How does a small protein grip a surface that is partly greasy and partly charged? This site on (d)CMP kinase, from Bacteria candidate phyla, mixes aromatic and aliphatic side chains with lysines, arginines, acidic residues and a stretch of β-strand. Covering nonpolar surface is generally favorable, but polar groups that lose their water need new partners.

Here a script mutates a 66-residue minibinder, always working from the best design so far. Every structure and outcome comes from computational prediction, and none has been measured at the bench.

Target sequence: MIITLSGLPGSGKSTVAKMLAQKLGYRFFSMGDLRGKAALERGLTIDEFNALPENTDIIVDDYQKKLGETEDDLVIDGRISWHFIPKSFKVFLDVDPDVGADRIFAGKRGANRGDEPEYRDAAHVRETLAARVASDTERYKKHYGIDFGDRSVYDLVIDTSSQIPEETADAILAALPAQG

Starting binder: QLLPPKSLTTREDYIRAGMERAGLSREEAARILDASIELAKDSGMNPFNLAFNFFVLVEIRKAARQ

## Design 1: A larger ring

What happens with Q1K, F52W and E59K? On the binder's third helix, F52 nestles among target residues F29, L34, Y63 and L67. Binder E59 leans on the same Y63, which Q1 only grazes.

Result: The trio is predicted to be very harmful, and no reliable binding arrangement emerges. Tryptophan may be too bulky for this hydrophobic patch, though the charge reversal at position 59 could also matter.

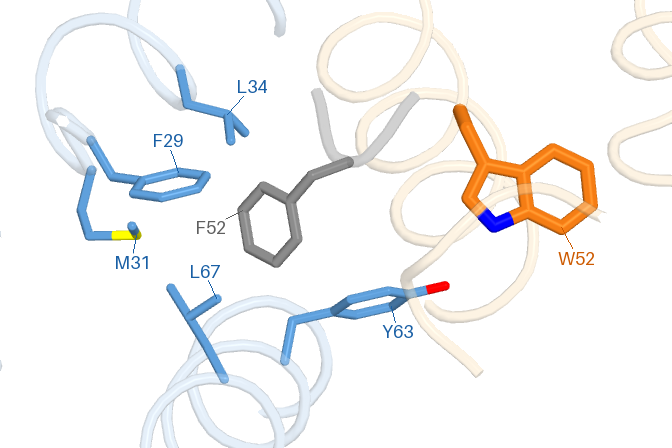
F52W overlaid on the earlier pose, with the old side chain gray, the new one orange, and target F29, M31, L34, Y63 and L67 blue. These views use one predicted model apiece and draw its polar contacts as dashes; some don't hold up in repeat predictions, and the text doesn't count them.

## Design 2: Along the strand

Binder S43 and N49 both hydrogen-bond to the backbone of target F28. N49 also rests against target F29, while binder N46 brushes target R27. How do S43P, N46G and N49D fare?

Result: They are predicted to be severely harmful, leaving the binder's placement uncertain. Neither proline nor charged aspartate has a side chain that donates hydrogen bonds, so the link to the strand may suffer.

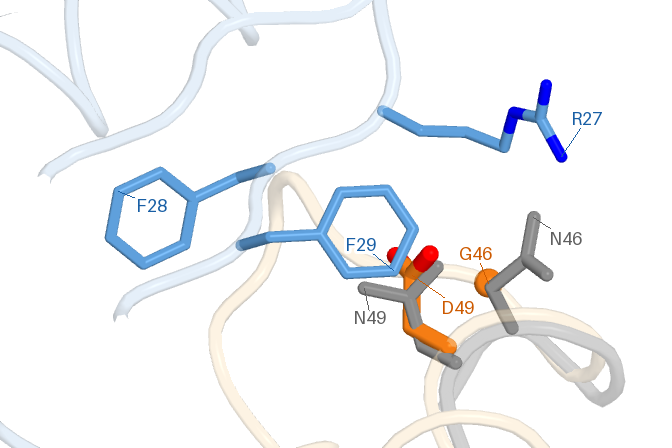
N49D and N46G beside target R27, F28 and F29.

## Design 3: Bulk on two helices

A35R, V56I, E59Y and A64Q all enlarge side chains. Binder A35 meets target K37, V56 meets target L34 and Y63, E59 meets that same tyrosine, and A64 meets target R42. What does the added volume do?

Result: The prediction is that it is very harmful, with no convincing complex. Arginine beside the target's positive K37 is one suspect, but these mutations cannot be separated.

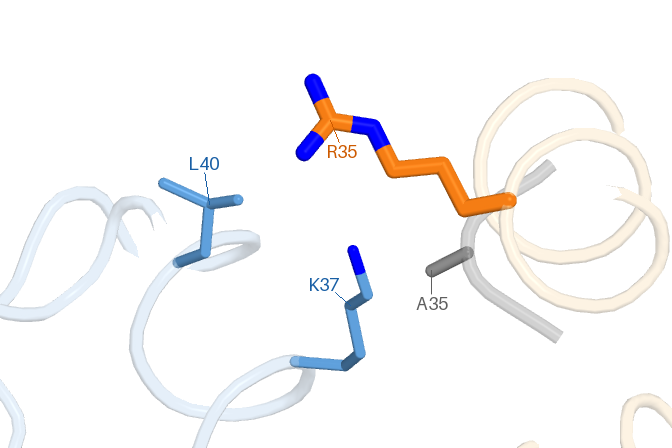
A35R overlaid on the earlier pose, near target K37 and L40.

## Design 4: Charges and an isoleucine

What follows from R31K, A35L, E38R and I60T? Binder R31 forms a salt bridge with target E41, and E38 forms one with target K37, which A35 also touches. Binder I60 sits among target A38, F49, T56 and I59.

Result: This set is predicted to be strongly harmful, and the binder cannot be placed with confidence. Plausibly, E38R turns attraction into repulsion while I60T puts a smaller, polar group on largely nonpolar surface.

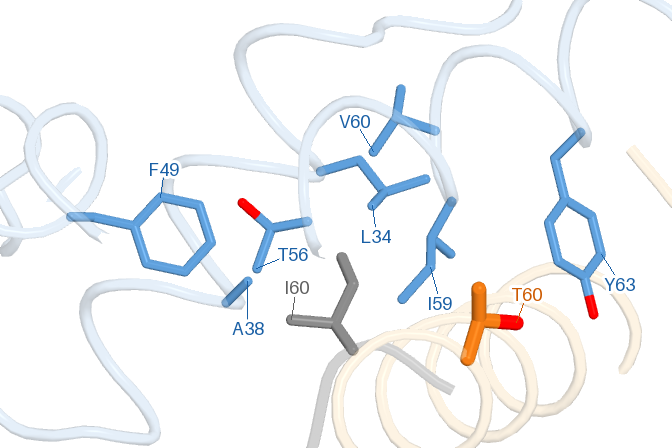
I60T overlaid on the earlier pose, among target residues including A38, F49, T56 and I59.

## Design 5: Two tryptophans

On the third helix, L57 lies against target L34, K37 and A38, between N49 at the target strand and A64 at target R42. How does the site respond to N49E, L57W and A64W?

Result: The combination is predicted to be very harmful and yields no dependable pose. The large rings may crowd the interface, and glutamate lacks the hydrogen-bond donor of asparagine.

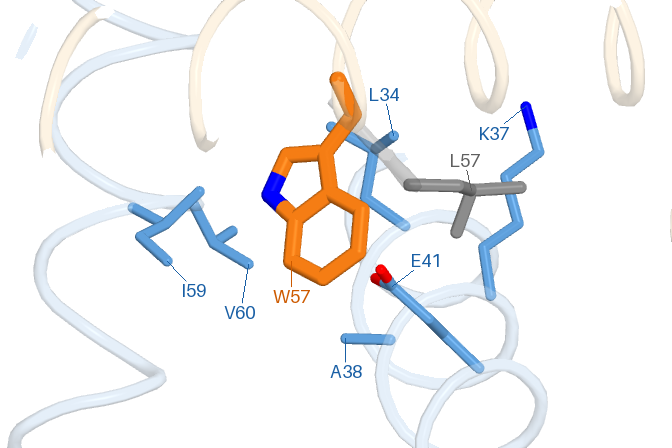
L57W with target residues including L34, K37, A38 and E41.

## Design 6: Replacing asparagines

What about N49Q, N53M and A64E? Binder N49 bonds to the backbone of target F28, N53 hardly reaches target L34, and A64 contacts target R42.

Result: Together they are predicted to be harmful. The modelled arrangement is too uncertain for its contacts to say why.

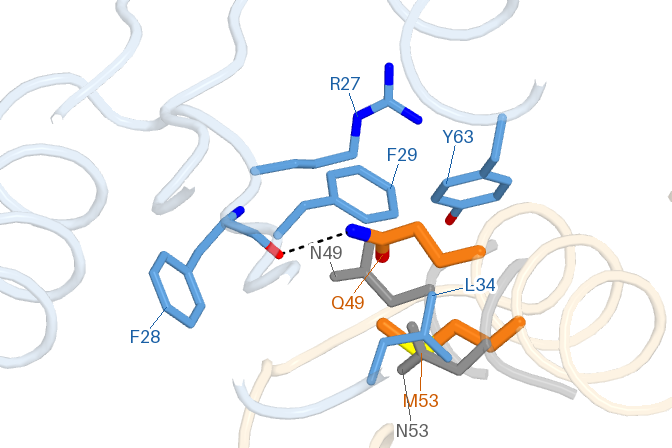
N49Q and N53M near target R27, F28, F29, L34 and Y63.

## Design 7: One extra methylene

N49Q keeps the amide that meets target F28 and F29 but sets it one carbon farther out. What does it do alone?

Result: This small mutation is predicted to be highly harmful, and the pose becomes unreliable. In the starting binder's surroundings, the longer side chain may struggle to align its hydrogen bond.

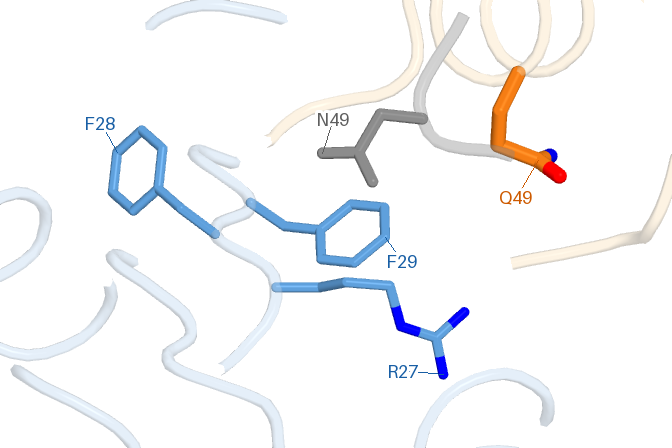
N49Q overlaid on the earlier pose, beside target R27, F28 and F29.

## Design 8: Charges at both ends of a helix

How do N46D, N49Q, I60R and A64E work together? Binder N46 skims target R27, and N49 bonds to the target strand. Farther along, I60 contacts target A38, F49, T56 and I59, and A64 contacts target R42.

Result: They are predicted to be very harmful, again without a trustworthy complex. N49Q could suffice to explain this, and a charge in place of the hydrophobic I60 may add to the cost.

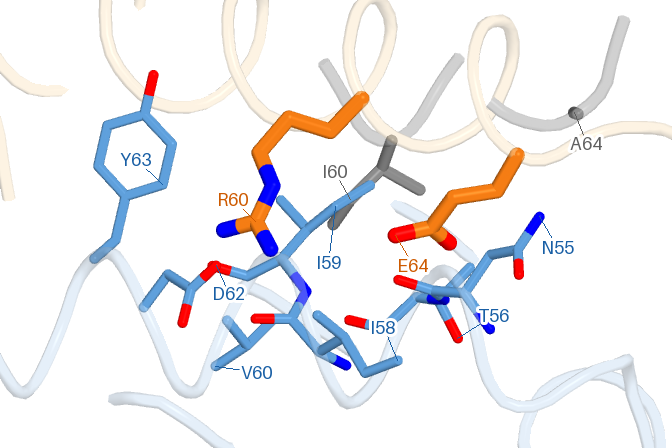
I60R and A64E overlaid on the earlier pose, near target residues including T56, I59, D62 and Y63.

## Design 9: Tyrosines on the second helix

Binder A35 touches target K37, D42 pairs with target K18 while lying near target F28 and D33, and S43 and N49 bond to the target strand. What comes of A35Y, D42E, S43Y and N49E?

Result: No clear docking position survives, and the set is predicted to be severely harmful. Altering both strand-binding residues while inserting large rings may disturb the fit.

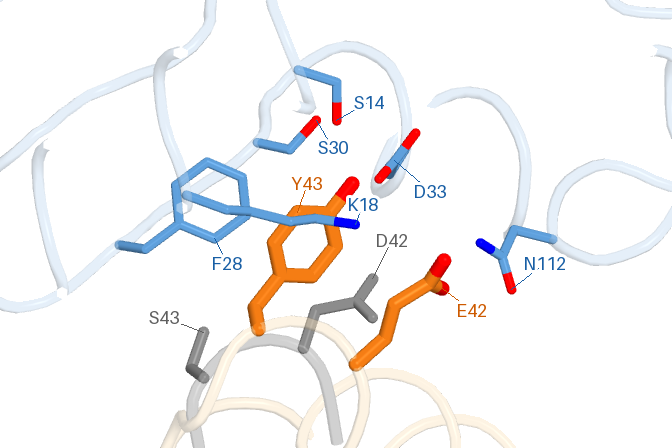
D42E and S43Y overlaid on the earlier pose, near target residues including K18, F28, S30 and D33.

## Design 10: An acid near the tip

Binder A64 rests against target R42 near the end of the third helix. Does A64D make a difference?

Result: It is predicted to be harmless, with essentially no change, so the starting binder remains the best design so far. D64 keeps the contact and adds a salt bridge to target R42. The cost of taking water from both charges may offset their attraction.

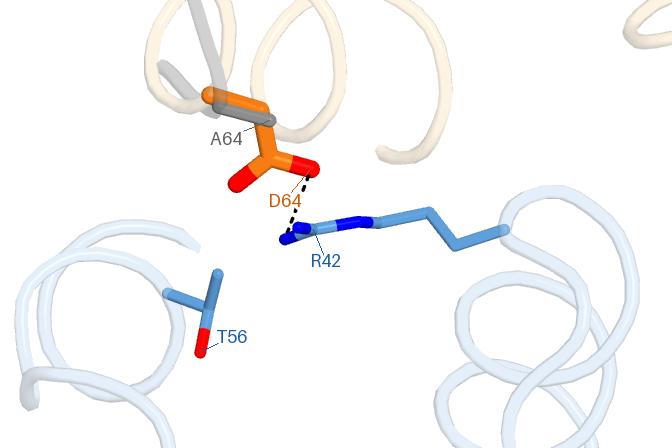
A64D with target R42 and T56.

## Design 11: Three separate contacts

What is the effect of L2P, E38L and F48S? Binder L2 lies on target Y63 and K66, E38 pairs with target K37, and F48 covers target F29, L67 and E71.

Result: These mutations are predicted to be harmful. P2 has no lasting contact, L38 only grazes target K37, and S48 scarcely reaches target R27. Binder D42 switches its salt bridge from target K18 to K37, and M45 picks up target F28, but this apparently cannot repay the losses.

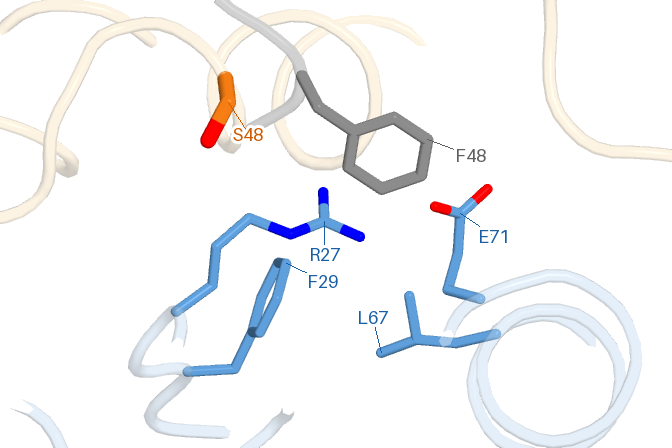
F48S with target R27, F29, L67 and E71.

## Design 12: Leucine at 53

Binder N53 makes only glancing contact with target L34. How does N53L, a nonpolar replacement of similar size, perform?

Result: Leucine is predicted to be very harmful, leaving no well-defined pose. Hydrophobicity alone seems insufficient here, and shape or a polar group may matter.

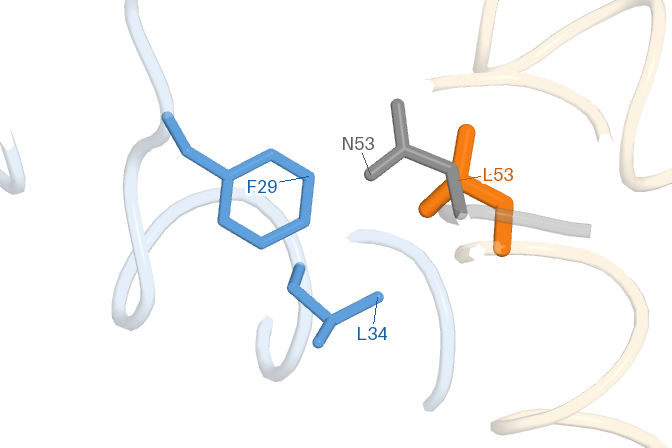
N53L beside target F29 and L34.

## Design 13: Tyrosine at 53

N53Y replaces the same asparagine, at the fringe of target L34, with an aromatic ring bearing a hydroxyl. What does that change?

Result: The mutation is predicted to be helpful, making this the best design so far. Y53 presses against target F29 and L34 and hydrogen-bonds to the backbone of target S30. Tyrosine probably suits the spot because it both covers nonpolar surface and reaches a backbone partner, a combination that leucine and methionine do not offer.

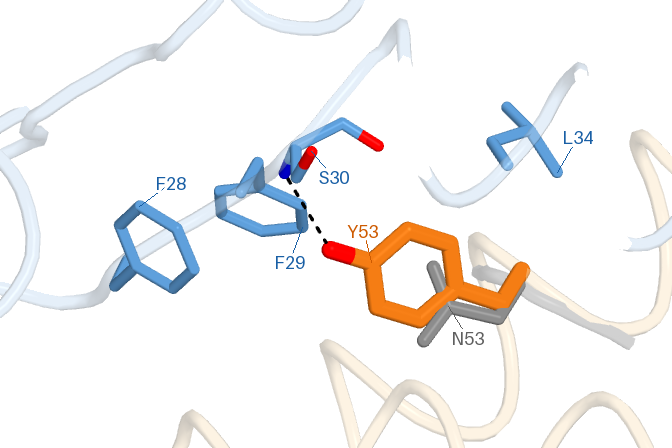
N53Y with target F28, F29, S30 and L34.

## Design 14: Aspartates and a glutamine

With Y53 in place, what do N46D, N49Q, E59D and A64D do? Binder N46 brushes target R27, N49 engages target F28 and F29, E59 lies against target I59 and Y63, and A64 meets target R42.

Result: The group is predicted to be helpful, and all four mutations carry forward. D46 and D64 form salt bridges with target R27 and R42, respectively, D59 hydrogen-bonds to target Y63, and Q49 preserves the strand contacts. Binder F48 also gains target R27, although D42 loses its contact with target F28, S43 its hydrogen bond, and R61 its salt bridge to target E41.

The new polar pairings may explain the gain, but no single mutation can claim it. N49Q was predicted to be highly harmful in the starting binder, so its effect appears to depend on the surrounding sequence, perhaps on nearby Y53.

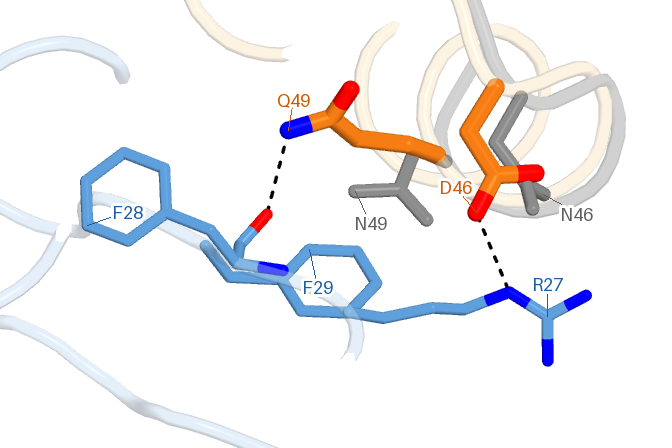
N49Q and N46D beside target R27, F28 and F29.

## Design 15: One ring in, one ring out

Binder P4 and K6, in the opening loop, have no consistent target contact, whereas F48 touches target R27, F29, L67 and E71. Where do P4W, K6R and F48S lead?

Result: They are predicted to be helpful and become part of the best design so far. W4 settles on target L67, S48 hydrogen-bonds to target R27, and R6 finds no steady partner. Binder D46 loses its salt bridge, while L57 and I60 let go of target K37 and A38, respectively.

Tryptophan may take over the coverage of target L67 from F48. That would fit the poorer showing of design 11, which had F48S without W4, though neither design isolates the effect.

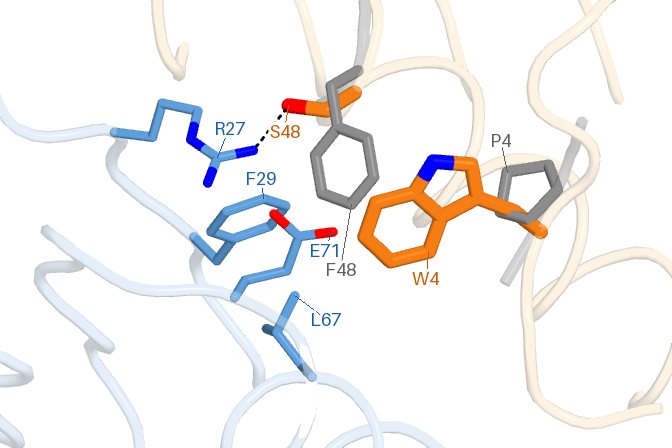
F48S and P4W with target R27, F29, L67 and E71.

## Design 16: Exchanging charged residues

How do R21W, E38G and D46T affect the interface? Binder R21, on the first helix, now hydrogen-bonds to target Y63, while E38 pairs with target K37 and D46 rests on target R27.

Result: The exchange is predicted to be very harmful. W21 and G38 make no stable target contacts, and T46 only skims target R27. The binder shifts, and W4 leaves target L67. The original polar contacts may help hold its orientation, and glycine may also weaken the second helix.

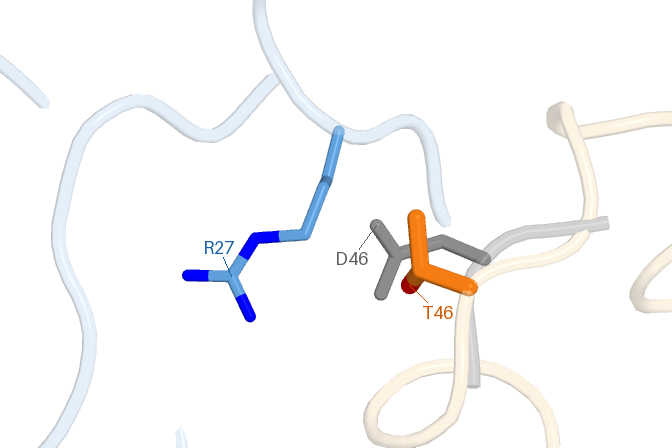
D46T beside target R27.

## Design 17: Leucine at 64

Binder D64 lies against target R42 and forms a salt bridge with it. What happens with D64L?

Result: The swap is predicted to be harmless, with no clear gain, so D64 stays. L64 contacts target R42, L52 and T56, and binder I60 regains target A38. Nonpolar contact seems to make up for the lost ion pair.

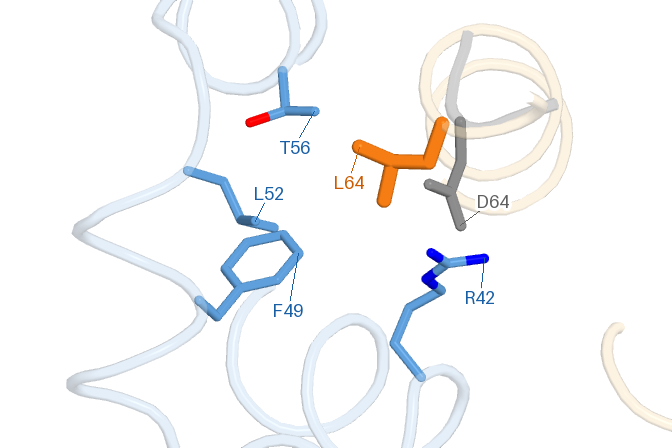
D64L with target R42, F49, L52 and T56.

## What this target wants

Design 15 is the best overall and is predicted to be far better than the starting binder. It carries P4W, K6R, N46D, F48S, N49Q, N53Y, E59D and A64D.

Final binder: QLLWPRSLTTREDYIRAGMERAGLSREEAARILDASIELAKDSGMDPSQLAFYFFVLVDIRKADRQ

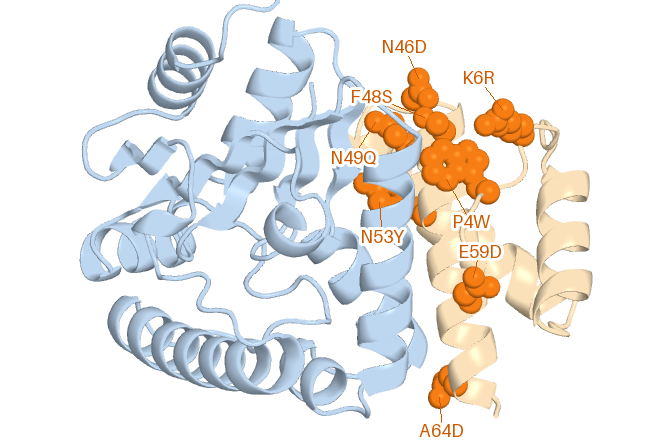
The whole final complex, with the target pale blue, the binder pale orange, and side chains that differ from the start as orange spheres.

The predictions favor a hydrophobic binder face, with L39, F52, V56, L57 and I60 covering the target patch around F29, L34, I59 and Y63, and W4 reaching target L67. The clearest single preference is tyrosine at binder position 53, which combines ring contacts with a hydrogen bond to the target backbone. Beside it, an amide at position 49 bonds to the backbone of target F28, with the suitable length depending on context.

Around this core, the favored design uses complementary polar groups. Binder R31 and E38 pair with target E41 and K37, binder D46 and S48 meet target R27, and binder R21 and D59 hydrogen-bond to target Y63. Position 64 is permissive, with aspartate faring about as well as alanine or leucine.

The predictions argue against leucine at binder position 53 and against lengthening N49 alone in the starting sequence. More tentatively, because these mutations came in groups, they disfavor tryptophan at 52 or 57, bulky residues at 35, acids at 49, polar residues at 60, and removing the acid at 38.